# Shaping a nanobody against the WSC domain of ARB_07870

The starting design is a 116-residue nanobody with no reliably predicted way of sitting on its target, the WSC domain of protein ARB_07870 from Arthroderma benhamiae. Every structure and binding outcome here is computed, not measured.

Target sequence: DYTFDGCYTDTPESRALTSAAFVKENMTIAACSSLCKGYQFFGLEYGTECYCGDTRSNSSMQAPKSECNQPCGGDSSETCGAGYRIAIYKDD

Starting design: QLQLVESGGGLVQAGGSLRLSCTASGSIYNMGWFRQGPGKEREFVAYISWDGGNTYYADSVKGRFTISRDNAKNTLYLQMNSLKSEDTAVYYCAAQTLYDLLPFVWGKGTRVTVSS

Numbering is sequential along each chain, not by an antibody scheme. Residues are the binder's unless marked as the target's. Each trial modifies the reference, the best design so far.

## Trial 1

Q: Suppose Ser49 to Tyr and Leu101 to Ile are made, where neither old residue has defined contacts. Would the nanobody become a poorer binder?

A: No, it is predicted to be far better, and becomes the reference. Tyr49 hydrogen-bonds to target Glu45 and the target Tyr84 backbone, and rests against target Tyr46, Gly83 and Tyr84. Ile101 covers target Ala21, Val23, Glu49 and Tyr51. A polar anchor and a hydrophobic contact may together settle the pose.

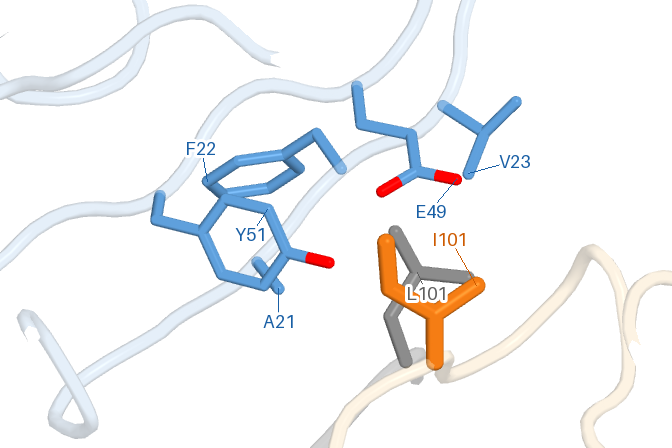
Leu101 to Ile beside target Ala21, Val23, Glu49 and Tyr51, with the old side chain gray, the new orange and the target blue. Each close-up shows one of several predicted models, with close polar atoms joined by dashes; the description keeps to bonds found in a majority of the models.

## Trial 2

Q: Tyr47 contacts target Pro12 and Tyr84 and hydrogen-bonds to target Arg15; Thr55 grazes target Tyr84; Leu98 meets target Val23. Do Tyr47 to Leu, Thr55 to Val and Leu98 to Tyr affect binding?

A: They seem to: predicted binding weakens greatly. Tyr98 keeps its contact, but Leu47 retains only target Pro12 and Val55 touches nothing steadily. Thinner packing around target Tyr84 may be responsible.

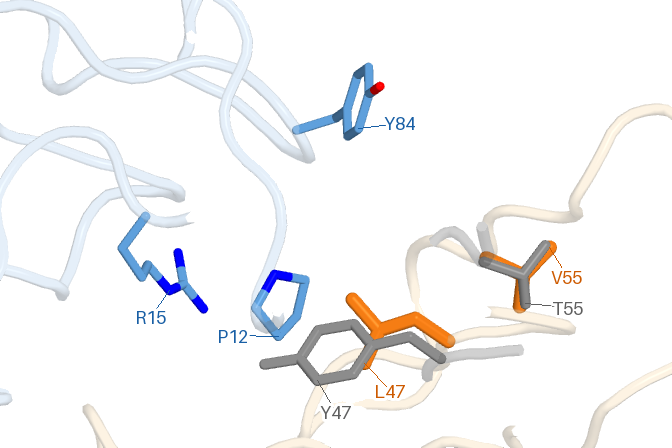
Tyr47 to Leu and Thr55 to Val, with target Pro12, Arg15 and Tyr84.

## Trial 3

Q: Ile48 and Thr55 both brush target Tyr84. With Ile48 to Phe and Thr55 to Leu, is binding tighter or looser than the reference's?

A: Much looser, as modelled. Neither new residue holds the target, and Tyr47 loses target Arg15 and Tyr84. The added bulk may displace this neighbour.

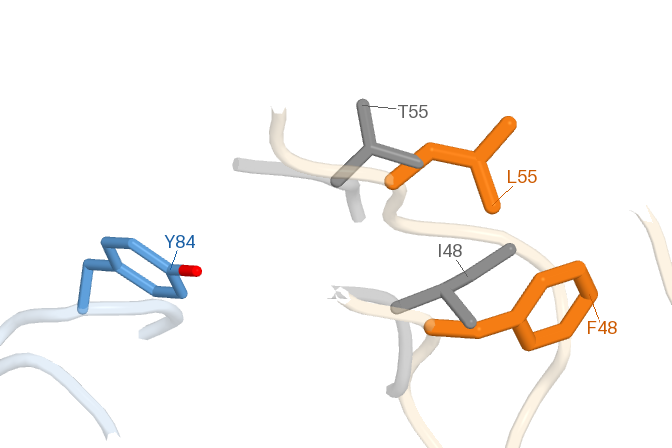
Ile48 to Phe and Thr55 to Leu, with target Tyr84.

## Trial 4

Q: Tyr56 lies against target Thr11, Pro12 and Tyr84, and Phe104 against target Pro12. Would Tyr56 to Met and Phe104 to Met make a poorer binder?

A: No, it is predicted to be about as good, and the reference stays. Met104 loses contact, but Met56 keeps target Thr11 and Tyr84, including a backbone hydrogen bond to the latter. Neither ring seems essential.

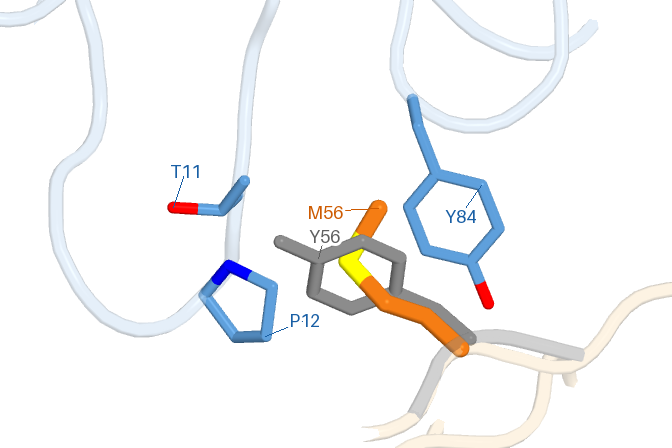
Tyr56 to Met, with target Thr11, Pro12 and Tyr84.

## Trial 5

Q: Tyr47 bonds to target Arg15, while Asn54 touches target Tyr46 and makes a backbone hydrogen bond with target Tyr84. Do Tyr47 to Lys and Asn54 to Tyr affect binding?

A: They seem to: computed binding weakens. Lys47 puts a positive charge near target Arg15, and Tyr54 gains target Gly83 but loses the backbone bond. Repulsion and that lost bond could both contribute.

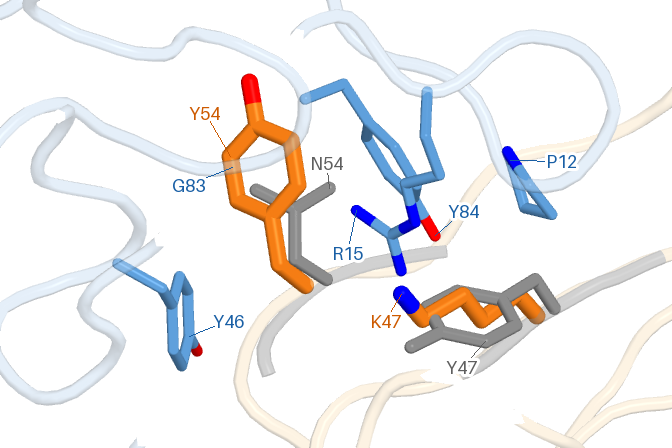
Tyr47 to Lys and Asn54 to Tyr, with target Arg15, Tyr46 and Tyr84.

## Trial 6

Q: Asp51 presses against and hydrogen-bonds to target Tyr46; Thr55 skims target Tyr84. Is the variant with Asp51 to Val and Thr55 to Leu tighter or looser?

A: Far looser in the prediction, with no dependable pose. Valine cannot supply aspartate's hydrogen bond, although Leu55, shared with trial 3, may also be responsible.

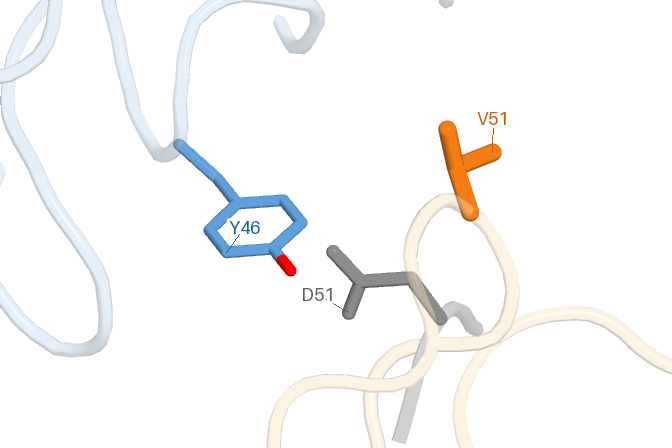
Asp51 to Val, with target Tyr46.

## Trial 7

Q: Gly53 just reaches target Tyr46, and Asn54 contacts target Tyr46 and Tyr84. Suppose Gly53 to Arg and Asn54 to Ser are present. Would binding be poorer?

A: No, it is predicted to be slightly better, and both changes join the reference. Arg53 only grazes target Tyr46. Ser54 rests on that ring and keeps the backbone bond to target Tyr84. These contacts do not explain the gain.

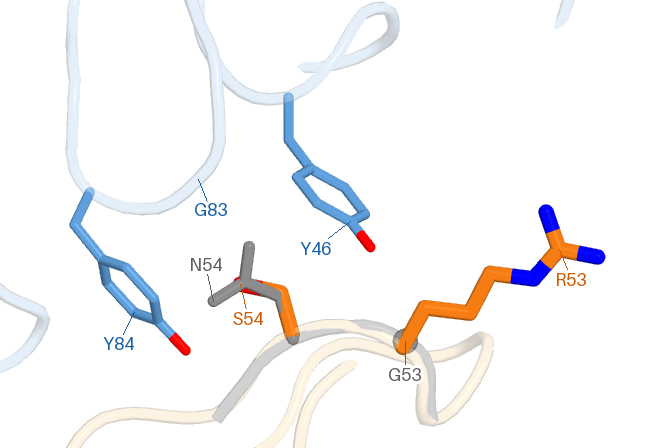
Gly53 to Arg and Asn54 to Ser, with target Tyr46, Gly83 and Tyr84.

## Trial 8

Q: Ser54 and Thr55 now both make backbone hydrogen bonds with target Tyr84. Do Ser54 to Tyr and Thr55 to Phe affect binding?

A: Apparently so: modelled binding weakens. Tyr54 touches target Tyr46, Gly83 and Tyr84, but both backbone bonds disappear, as does Tyr56's. Two large rings may push this stretch out of alignment.

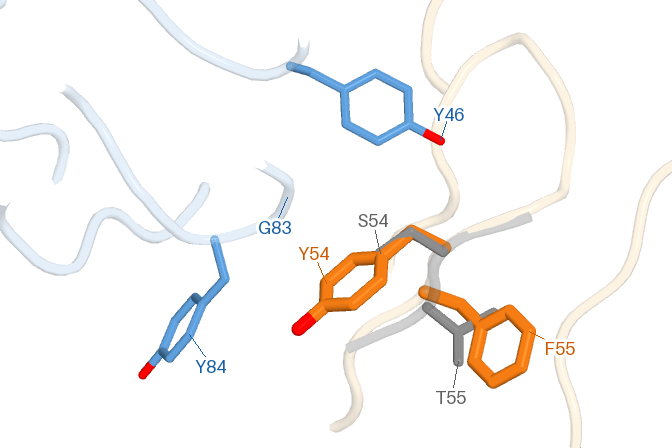
Ser54 to Tyr and Thr55 to Phe, with target Tyr46, Gly83 and Tyr84.

## Trial 9

Q: Tyr49 bonds to target Glu45 and, like Ser54, contacts target Tyr46 and Tyr84. Do Tyr49 to Val and Ser54 to Val give a tighter or looser binder?

A: A much looser one is predicted, with its placement uncertain. Val49 is short and nonpolar, so it probably cannot replace the tyrosine anchor, though Val54 may contribute.

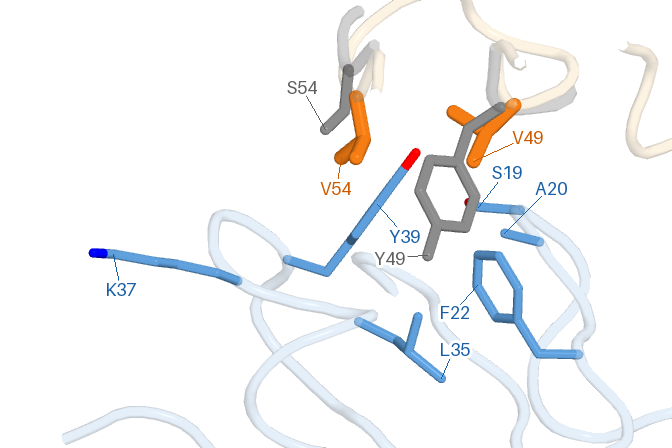
Tyr49 to Val and Ser54 to Val, with the old binder overlaid on the new pose near target Phe22, Leu35 and Tyr39.

## Trial 10

Q: Tyr47 meets target Pro12 and Arg15, while Ile101 and Leu102 cover the target strands around Ala21 and Tyr51. Would Tyr47 to Phe, Ile101 to Phe and Leu102 to Asn make a poorer binder?

A: No, predicted binding is similar, and the reference stays. Phe47 contacts target Pro12 and Tyr84 without bonding to target Arg15. Phe101 adds target Phe22, while Asn102 keeps only target Ala21. Gains and losses may cancel.

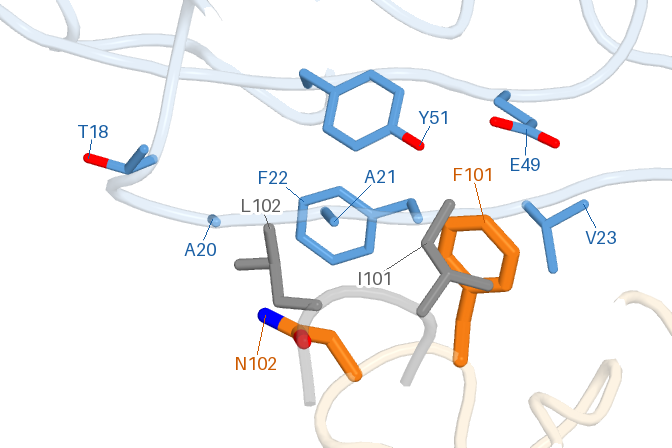
Ile101 to Phe and Leu102 to Asn, with target Ala21, Phe22, Val23 and Tyr51.

## Trial 11

Q: Tyr47, Tyr49 and Thr55 hydrogen-bond to target Arg15, Glu45 and Tyr84, respectively. Do Tyr47 to Asp, Tyr49 to Trp and Thr55 to Tyr affect binding?

A: They seem to: predicted binding falls sharply, and no clear pose emerges. Losing one ring while enlarging two other interface residues plausibly spoils the fit.

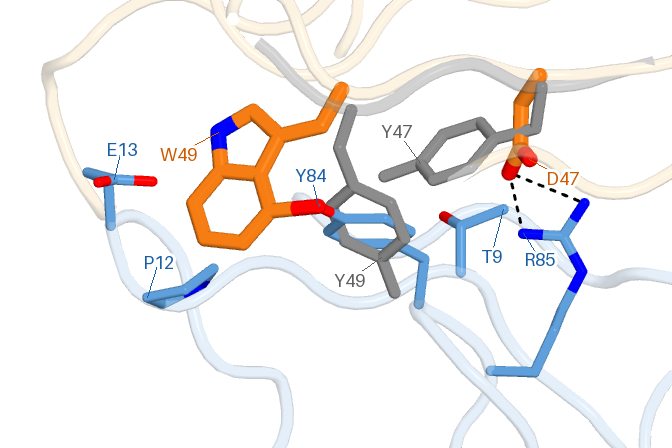
Tyr47 to Asp and Tyr49 to Trp, with the old binder overlaid on the new pose near target Pro12, Glu13 and Tyr84.

## Trial 12

Q: Ile28 has no lasting contact, Tyr49 bonds to target Glu45, and Arg53 brushes target Tyr46. With Ile28 to Thr, Tyr49 to Asn and Arg53 to Gly, is binding tighter or looser?

A: Far looser, as computed, with no trustworthy pose. Asn49 is polar but may be too short to reach target Glu45.

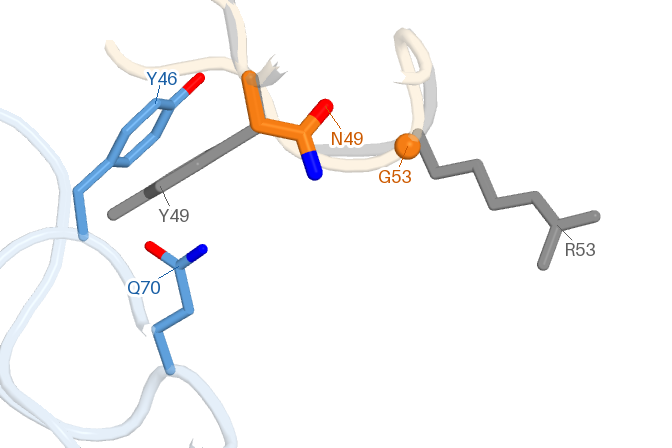
Tyr49 to Asn and Arg53 to Gly, with the old binder overlaid on the new pose near target Tyr46 and Gln70.

## Trial 13

Q: Tyr29 touches target Val23 and Glu49 and bonds to target Thr48; Tyr47 meets target Pro12 and Arg15. Suppose Tyr29 to Val and Tyr47 to Trp are made. Would binding be poorer?

A: No, it is expected to be about as good, and the reference stays. Val29 loses contact, while Trp47 keeps target Pro12. New packing elsewhere, including Ile101 on target Phe22, may compensate.

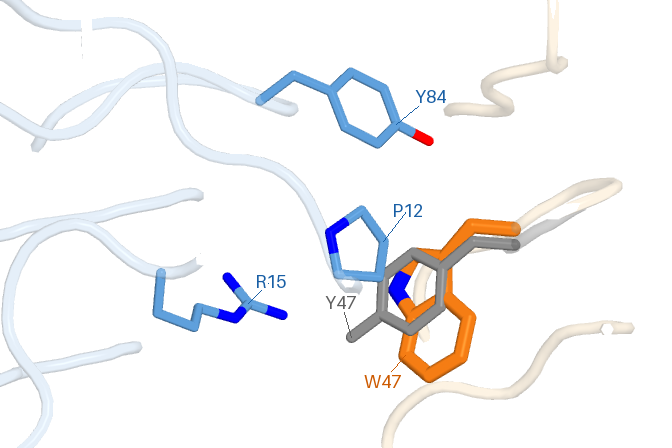
Tyr47 to Trp, with target Pro12, Arg15 and Tyr84.

## Trial 14

Q: Gln96 grazes target Arg15, Leu98 rests on target Val23, and Pro103 has no steady partner. Do Gln96 to Glu, Leu98 to Val and Pro103 to Asp affect binding?

A: They seem to: predicted binding improves slightly, and all three enter the reference. Glu96 forms a salt bridge with target Arg15, Val98 only skims target Val23, and Asp103 stays free. The charge pair is the likeliest contributor, though it is not tested alone.

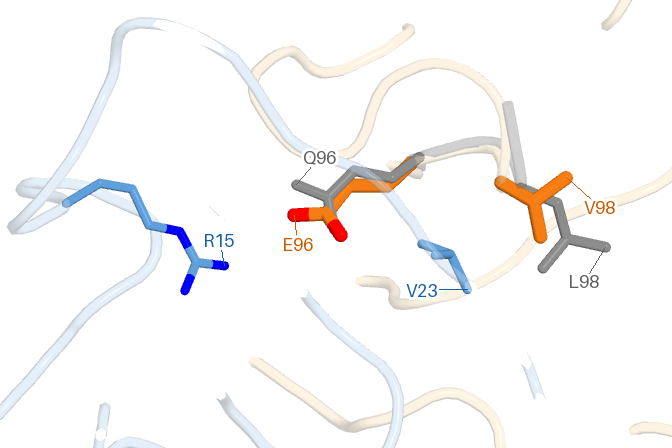
Gln96 to Glu and Leu98 to Val, with target Arg15 and Val23.

## Trial 15

Q: Tyr49 bonds to target Glu45, Trp50 leans on target Tyr46, and Tyr99 has no stable contact. Do Tyr49 to Arg, Trp50 to Ser and Tyr99 to Glu make binding tighter or looser?

A: Probably looser, by prediction. Arg49 forms salt bridges with target Glu45 and Glu49 but lies near the positive target Arg15. Ser50 and Glu99 hold nothing, so losing the tryptophan's packing may matter.

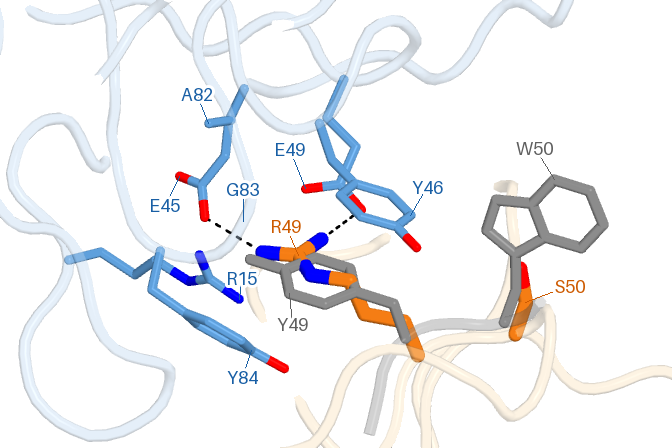
Tyr49 to Arg and Trp50 to Ser, with target Arg15, Glu45, Tyr46 and Glu49.

## Trial 16

Q: Ile28 lacks a steady partner, while Tyr49 engages target Glu45, Tyr46, Gly83 and Tyr84. Would Ile28 to Thr and Tyr49 to Arg make a poorer binder?

A: No, modelled binding is about equal, and the reference stays. Arg49 again pairs with both target glutamates and lies against target Tyr46 and Tyr84, apparently standing in for tyrosine. This points to Ser50 or Glu99 for trial 15's probable loss.

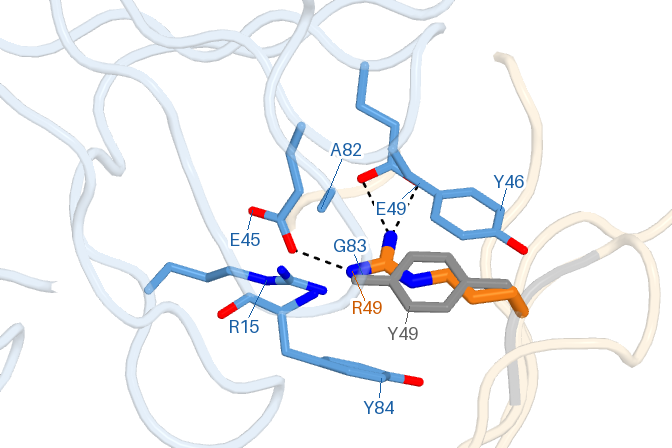
Tyr49 to Arg, with target Arg15, Glu45, Tyr46 and Glu49.

## Trial 17

Q: Arg53 lightly touches target Tyr46, and Glu96 pairs with target Arg15. Do Arg53 to Leu and Glu96 to Trp affect binding?

A: They appear to: computed binding weakens. Leu53 keeps the light contact, while Trp96 trades the salt bridge for packing against target Pro12, probably a poor exchange.

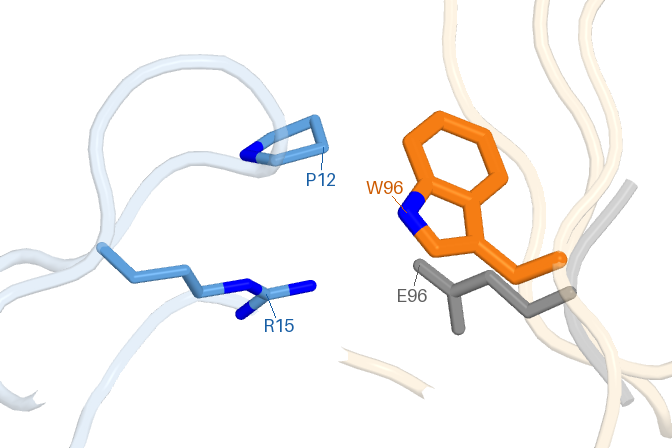
Glu96 to Trp, with target Pro12 and Arg15.

## Trial 18

Q: Asn30 hydrogen-bonds to target Glu49, and Tyr49 to target Glu45 and Tyr84. Is the variant with Asn30 to Tyr and Tyr49 to Ser tighter or looser?

A: Much looser, as predicted. Like the starting design, which also has Ser49, it finds no reliable pose. That supports an anchoring role for position 49, although Tyr30 may also interfere.

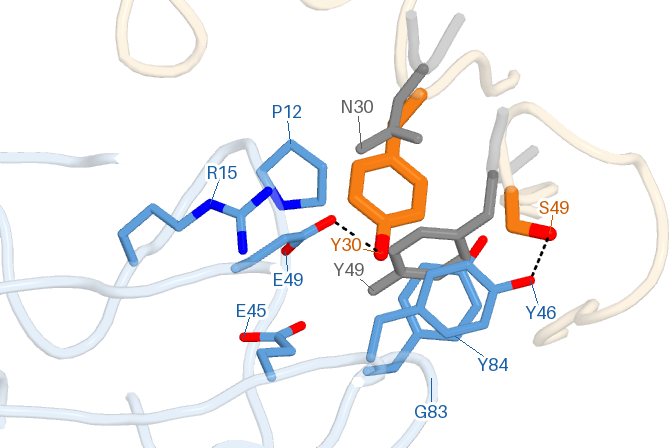
Asn30 to Tyr and Tyr49 to Ser, with target Glu45, Tyr46, Glu49 and Tyr84.

## What this target wants

The best design comes from trial 14 and carries Tyr49, Arg53, Ser54, Glu96, Val98, Ile101 and Asp103. It is predicted to bind far better than the start, with moderate confidence in its interface.

Final design: QLQLVESGGGLVQAGGSLRLSCTASGSIYNMGWFRQGPGKEREFVAYIYWDGRSTYYADSVKGRFTISRDNAKNTLYLQMNSLKSEDTAVYYCAAETVYDILDFVWGKGTRVTVSS

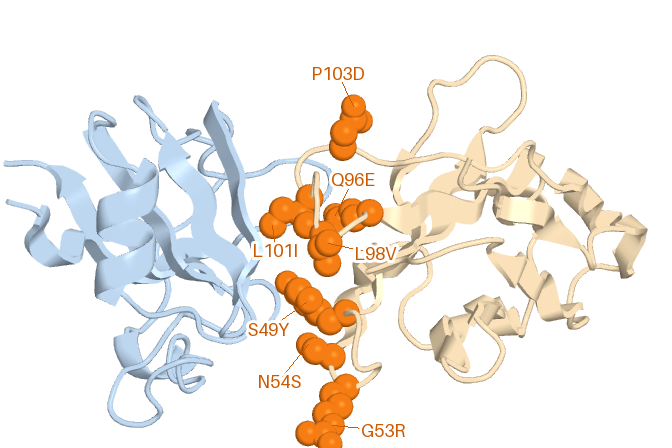
The final complex, with the target pale blue, the binder pale orange and side chains that differ from the start as orange spheres.

Changes come in groups, so individual roles are inferred. The predictions favor a long hydrogen-bond donor at position 49, Tyr or Arg, that reaches target Glu45 and packs against target Tyr46. Around it, they favor keeping Trp50 and Asp51 on target Tyr46, an aromatic residue at 47 on target Pro12, and Glu96 opposite target Arg15. Compact polar residues at 54 and 55 appear to suit the target's Tyr84 loop, and a hydrophobic Ile or Phe at 101 suits target Ala21 and Val23.

The predictions disfavor variants with short side chains or Trp at 49, nonaromatic residues at 47, or Tyr at 54. Every variant replacing Thr55 with a hydrophobic or aromatic residue is also predicted to bind worse, even though that threonine makes little contact itself.